# Mutations at a minibinder's interface with a Patulibacter Aha1-like protein

The target was the Activator of Hsp90 ATPase homologue 1/2-like C-terminal domain-containing protein from Patulibacter.

Target sequence: MSDPVIDPIVRRELLLAADRDTVWSMLADADGLAEWLADEVELDVEPGAEGRLRWDDGEERRAVVEEVADRRRVVLRWWQEGGDPSLVELTLDEVDGGTRLVVVELPLAVLRAVGERLPAIVVGDGPAAGGVGGRPVARALACA

Starting minibinder: MKKKKRYRATLRDENGNVVDVVYAPSERKAIAIMLFRYVGKFGRLRRDNKNKKYTLTVEEIEE

The predicted pose of the binder on its target:
Amino acid sequence: MSDPVIDPIVRRELLLAADRDTVWSMLADADGLAEWLADEVELDVEPGAEGRLRWDDGEERRAVVEEVADRRRVVLRWWQEGGDPSLVELTLDEVDGGTRLVVVELPLAVLRAVGERLPAIVVGDGPAAGGVGGRPVARALACA
Amino acid sequence: MKKKKRYRATLRDENGNVVDVVYAPSERKAIAIMLFRYVGKFGRLRRDNKNKKYTLTVEEIEE
């Protein structure tokens, strides 16, 4: 049952031997994100802020910050021009020996489909369905 | 202060095998390099690597 499965969800997990405040500083503003997420970041990391990210190979994405939970989570919605939007969730947890960083990306269409099967999956986007509690991306990952 | 590379970051996979080693002038920079290489392109991911778990340790080097 652990065989590779083609699915649209991207998940990376990193156990970092660094404290949470250090790791958070790399997520909490554009300068921190520009050190690793993209080559250029124009984005205030505040709920509702709009911006863009660009990579040196020419790819550019527009982004909206959907959620910020101080020192715990940042959620973005981003898209390329003409492309379908995705959600990106960056989550920090303190663990023995350091900080766990989990980065998830999933297309918004996938989240909507999972929400139809899992009643507690809700993401605060404009046209999506209403909330039912819990962390929607985390529940989607548990089913994937 | 000049940019001396006084930190070594070691990235290991879930089996403990060393995947990469980088040297950097600070812990933060060492972490950033590894995040850039193994996480920061996730929205443009190669599917063969999408569900990987890594452990990153950083140690200061006396030089």

All structures and effects on binding were computational predictions, not measurements.

## Helix 1 and strand 3 of the binder

The first step, V39→A in helix 1, raised predicted affinity and gave a new parent sequence. Valine had touched target R12, L14, W36 and V103, whereas alanine touched only W36, and binder L35 now reached target L16. The smaller side chain may have let the helix settle more comfortably.

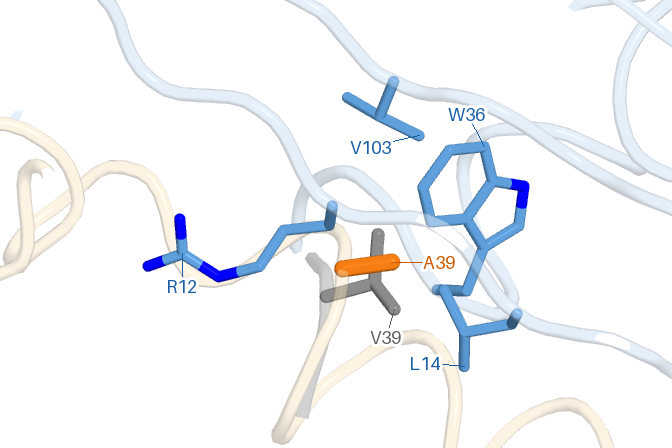
Binder V39→A with target R12, L14, W36 and V103, showing the old side chain in gray, the new one in orange and target residues in blue. Only one of the repeated predictions is pictured each time, with dashes for its possible hydrogen bonds; some don't hold up in repeat predictions, and the text doesn't count them.

With R28→P and L56→F, the binder was predicted to bind much more weakly. R28 had hydrogen-bonded to target S25 and formed a salt bridge with E35, while binder L56 had paired its backbone with target L15 and A17. Proline cannot make arginine's bonds and tends to disrupt helices, but the variant could not be placed reliably, so the cause remained uncertain.

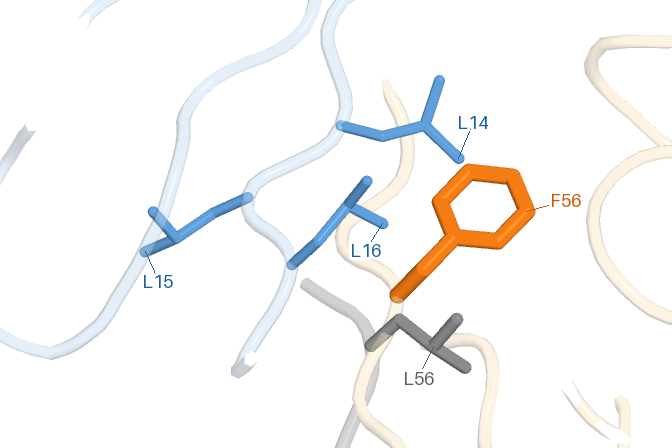
L56→F, overlaid on the earlier design's pose, with target L14, L15 and L16.

A32→K with N51→Y also lowered predicted affinity sharply. Lysine lay against target E35, as alanine had, without forming a salt bridge. In strand 3, tyrosine still touched target R11 but lacked asparagine's hydrogen bond to it, a possible contributor to the loss.

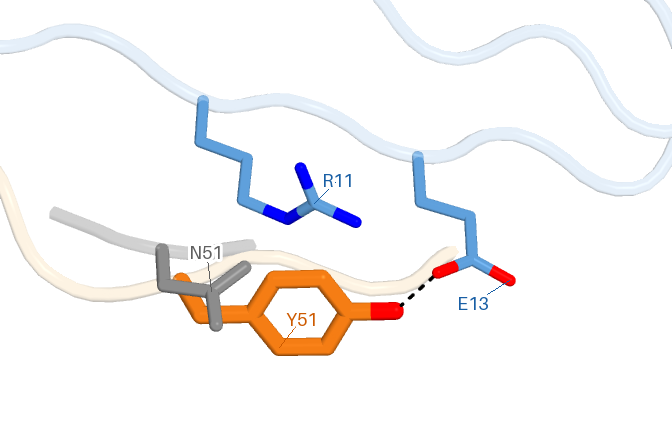
N51→Y with target R11 and E13.

## Helix 2 and the loop beside target R12

The pair N49→G and K50→Y was predicted to bind more tightly and was carried forward. G49 gave up asparagine's contact with target D7 and made a backbone hydrogen bond to R12. Y50 kept lysine's backbone bond to R12, touched D7 and paired its backbone with target R11. Nearby, binder L45 engaged target R12 and binder R46 formed a salt bridge with target E105. Glycine's flexibility may have helped the loop fit, though neither mutation was tested alone.

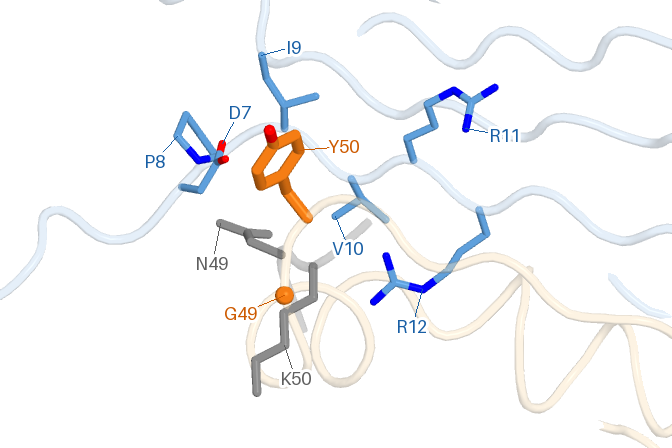
K50→Y and N49→G with target D7, P8, I9, V10, R11 and R12.

Predicted affinity fell steeply with R28→E and L45→F. Glutamate touched target M26 but lost arginine's bonds to S25 and E35, and its charge was probably ill suited to the acidic E35. Leucine had rested on target V10 and R12, with a backbone bond to R12, whereas phenylalanine only grazed R12. New salt bridges elsewhere did not appear to compensate.

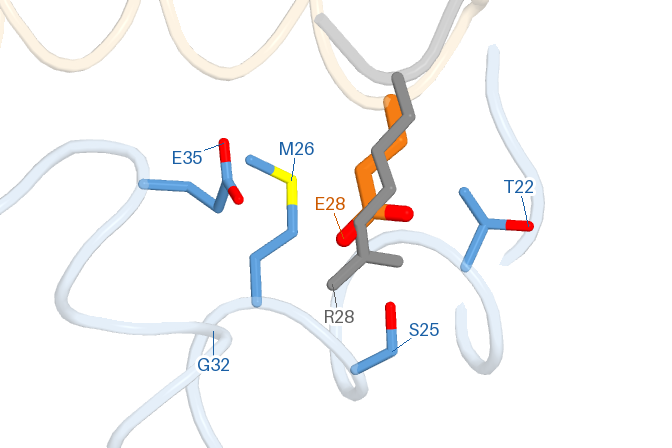
R28→E with target T22, S25, M26, G32 and E35.

The next step, F36→M with G49→R, gave weaker predicted binding. Methionine preserved the contact with target W36, but arginine lost glycine's backbone bond to target R12 and put another positive charge near it. Binder L45 also lost its bond to R12, and binder R46 its salt bridge with target E105.

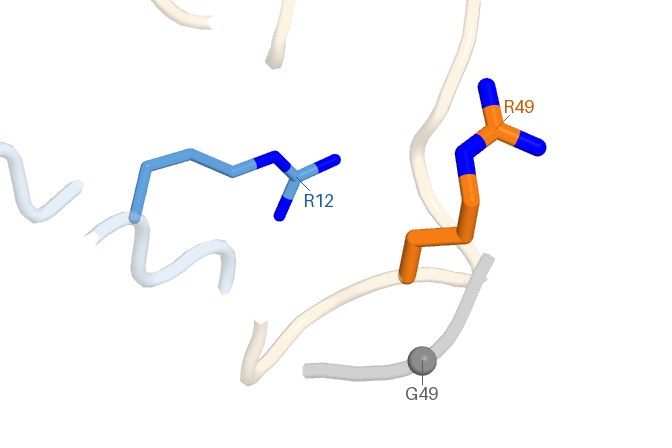
G49→R with target R12.

L45→I with G49→S was likewise predicted to bind more weakly. Serine retained the backbone bond to target R12, but isoleucine lost leucine's hold on R12 and scarcely reached target V10. Binder R46 again left target E105. Isoleucine branches closer to the backbone than leucine, so shape may have mattered as well as hydrophobicity.

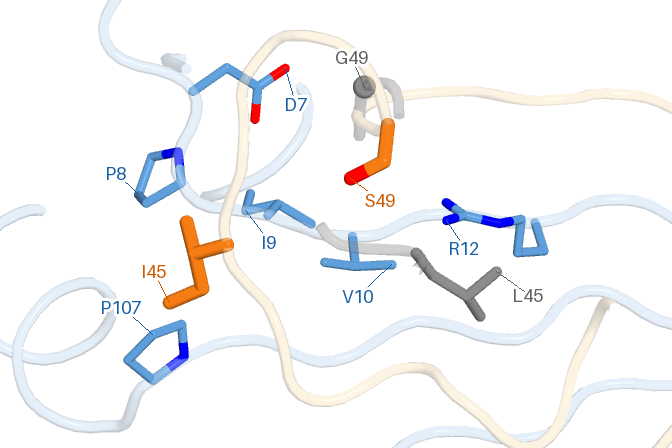
L45→I and G49→S, with the old binder overlaid on the new pose, beside target D7, P8, I9, V10, R12 and P107.

Combining L45→F with N51→L lowered predicted affinity. Phenylalanine found no consistent contact, and L51 touched target R11 without asparagine's hydrogen bond. The backbone bonds from binder G49 to target R12 and from binder Y50 to target R11 also disappeared, suggesting that the whole loop had loosened.

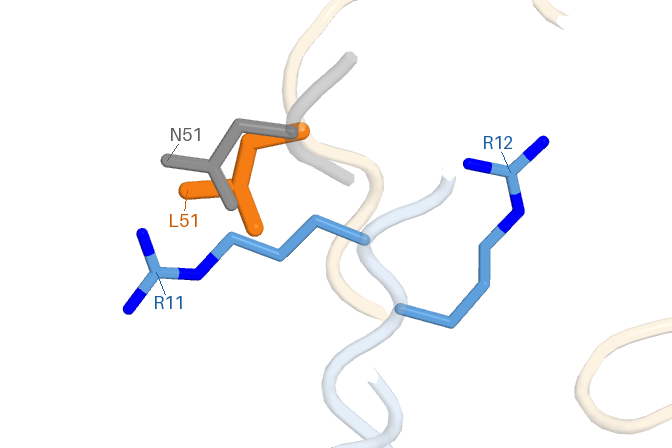
N51→L with target R11 and R12.

## The helices around target W36, and the paired strand

F36→Y with G43→S produced tighter predicted binding, and this variant became the parent sequence. Tyrosine stayed against target W36, as phenylalanine had, and added hydrogen bonds to target D39 and D56. Serine bonded to target D57, where glycine had made no lasting contact. Binder G40 gained a backbone bond to target W55, and binder K41 and R46 formed salt bridges with target D56 and E59, respectively. Both new hydroxyl groups plausibly suited this acidic patch, although their contributions were not separated.

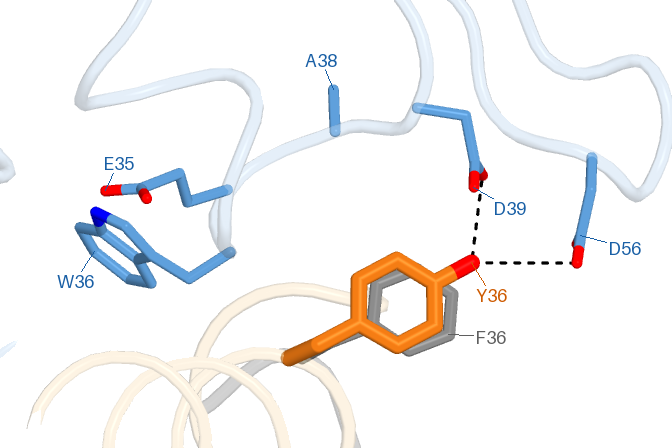
F36→Y with target E35, W36, A38, D39 and D56.

On its own, L56→Q was predicted to weaken binding. Glutamine still touched target L16 and paired with L15, but lost the backbone pairing with A17, and binder K41 lost its salt bridge with target D56. A polar side chain was probably a poorer partner for L16.

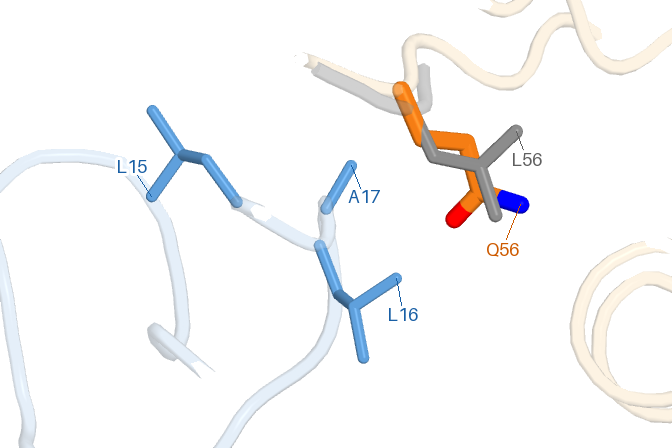
L56→Q with target L15, L16 and A17.

E27→D with A32→L left predicted affinity about the same, and the parent sequence was retained. Glutamate had only brushed target A17, and aspartate made no steady contact. Leucine extended alanine's contact with target E35 to M26 and W36, while binder L35 exchanged target M26 for L14. The added packing brought no evident net benefit.

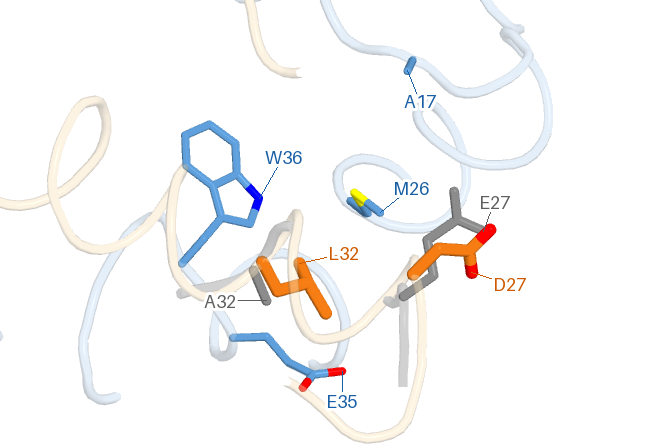
A32→L and E27→D with target A17, M26, E35 and W36.

Much weaker binding was predicted for N51→Q with L56→Y. The longer glutamine touched target R11 but lost asparagine's hydrogen bond, while tyrosine reproduced leucine's contacts with target L15, L16 and A17. Farther away, binder Y36 lost target D39 and binder G40 lost W55. The local changes did not readily explain so large a drop.

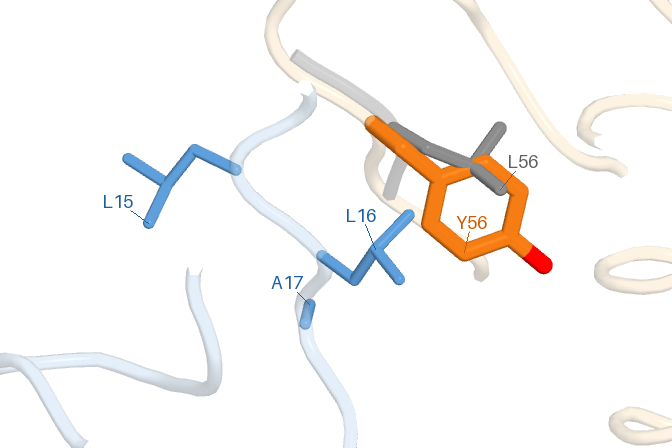
L56→Y with target L15, L16 and A17.

Y38→W with A39→S was predicted to bind far more weakly. Tyrosine had hardly touched target R12, whereas tryptophan pressed against R12, L14, L101 and V103, and serine kept alanine's contact with target W36. However, the binder shifted: its L35 left target L101, its G40 lost target W55, and its K41 traded target D56 for E59. Extra bulk or polarity against this largely nonpolar surface may have displaced the helix.

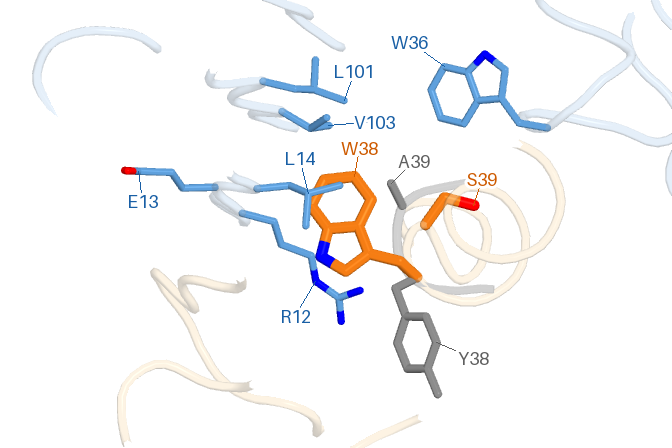
Y38→W and A39→S with target R12, E13, L14, W36, L101 and V103.

After Y36→W and G40→E, predicted affinity was far lower. No dependable pose emerged, so any explanation was tentative. Tryptophan lacked the hydroxyl suited to target D39 and D56, and glutamate brought bulk and negative charge near that acidic patch, at the position where glycine had bonded to target W55.

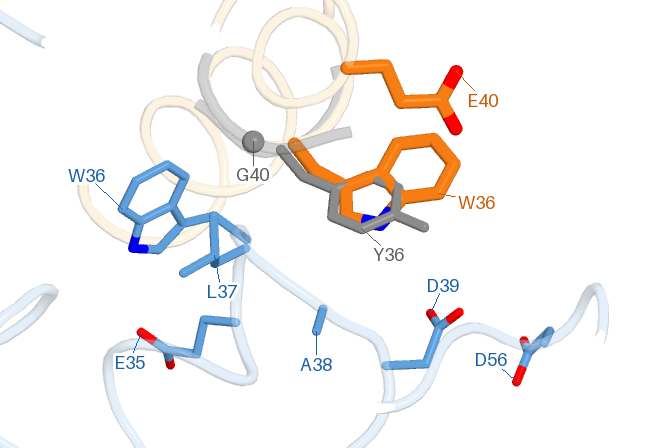
Y36→W and G40→E with target E35, W36, L37, A38, D39 and D56.

## From helix 2 through the loop to strand 3

The single mutation L45→K reduced predicted affinity. Lysine abandoned leucine's contacts with target V10 and R12 and only skimmed D57. Binder G40, K41 and S43 also lost their bonds to target W55, D56 and D57, respectively, suggesting that leucine had helped to position this whole segment.

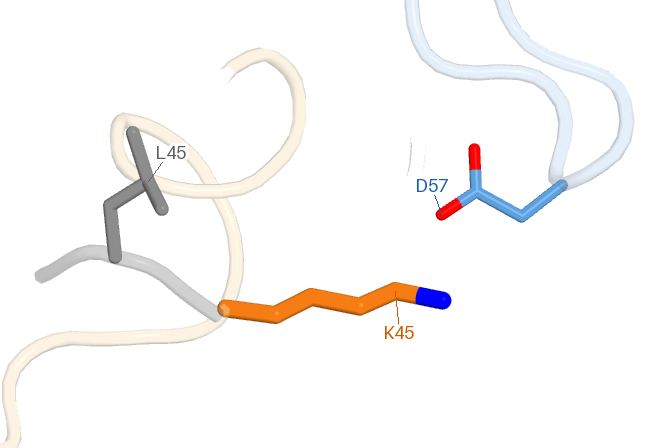
L45→K, with the old binder overlaid on the new pose, beside target D57.

The variant carrying F42→M and Y50→I was predicted to bind more weakly. Methionine kept phenylalanine's contacts with target W78, V103 and E105 and added V88. Isoleucine touched target P8 instead of I9 and still paired with R11, but lost the backbone bond to R12. Binder G40 and K41 also lost their bonds to target W55 and D56, and the cost could not be assigned to either mutation.

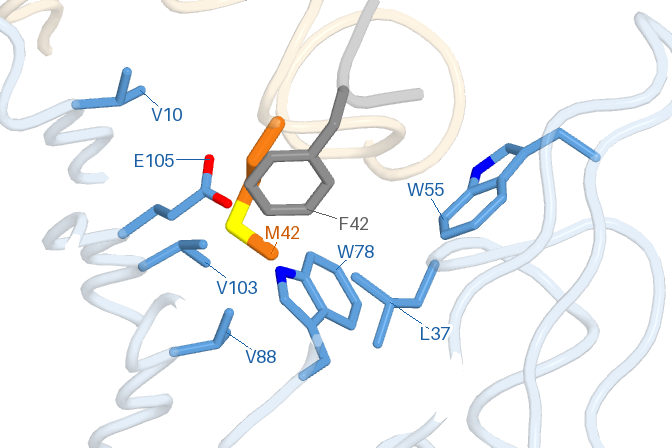
F42→M with target V10, L37, W55, W78, V88, V103 and E105.

K52→R with L56→V made little difference to predicted affinity and was not carried forward. Arginine kept lysine's backbone pairing with target R11 and E13 and its contact with R12. Valine, which is nonpolar and common in strands, preserved leucine's pairing with target L15 and A17 and its packing against L16.

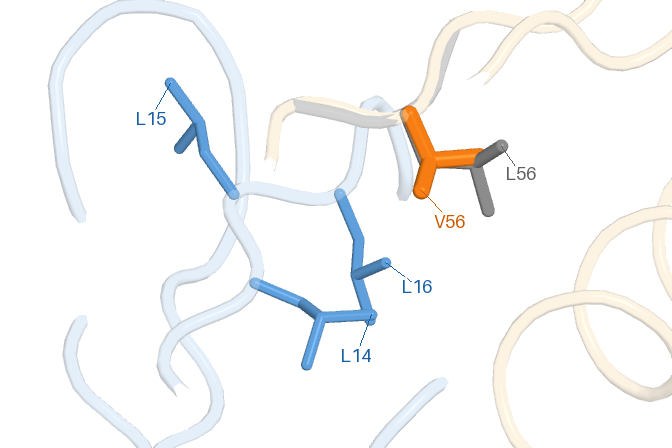
L56→V with target L14, L15 and L16.

Y50→I with Y54→I caused a large fall in predicted affinity. I54 retained tyrosine's pairing with target E13 and L15 and its contact with L14. I50 touched target I9 but lost the backbone bonds to R11 and R12, while binder K41 and S43 lost target D56 and D57. As before, isoleucine at position 50 seemed to support the loop poorly, though Y54→I may also have contributed.

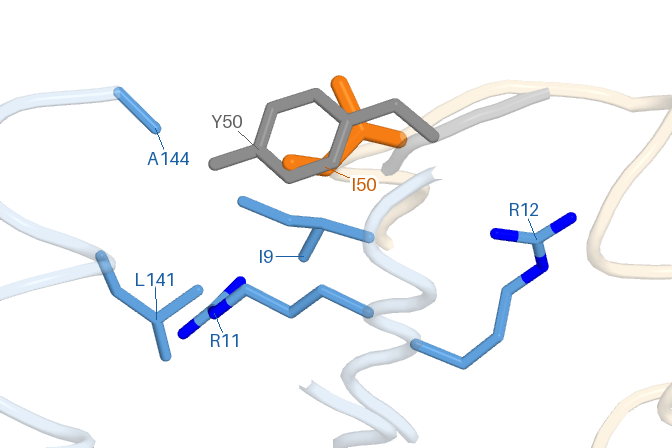
Y50→I with target I9, R11, R12, L141 and A144.

## The interface as a whole

The best design carried F36→Y, V39→A, G43→S, N49→G and K50→Y. Its interface was modelled with confidence, and it was predicted to bind much more tightly than the starting minibinder.

Final sequence: MKKKKRYRATLRDENGNVVDVVYAPSERKAIAIMLYRYAGKFSRLRRDGYNKKYTLTVEEIEE

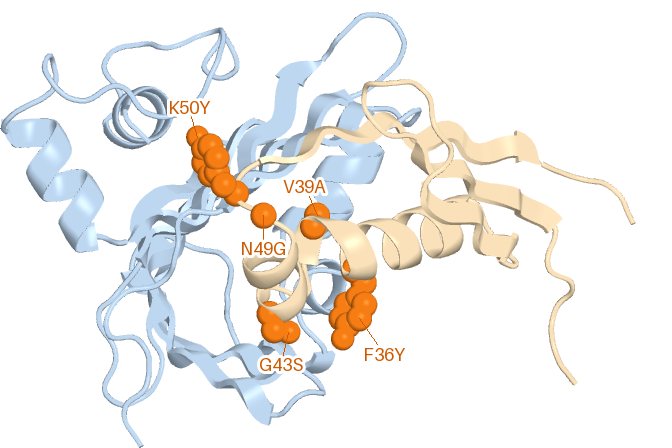
The final complex, with the target in pale blue, the binder in pale orange and side chains that differ from the start as orange spheres.

Along the target strand from R11 to A17, the predictions favored continuous backbone pairing by binder positions 50, 52, 54 and 56. The preferred side chains were glycine at 49, tyrosine at 50, asparagine at 51 for its bond to target R11, and leucine or valine at 56 against target L16. Leucine at 45, resting on target V10 and R12, fared better than every variant that replaced it.

On the neighboring surface, the predictions favored a small alanine at binder position 39 beside target W36, with binder L35 and F42 supplying nonpolar packing. Around the target's acidic residues, they favored hydroxyls at binder positions 36 and 43, alongside the positive charges of R28, K41 and R46. They argued against charge at 45, glutamine or aromatic rings at 56, glutamate at 28 or 40, and extra bulk at 38, although most of these were tested only in pairs.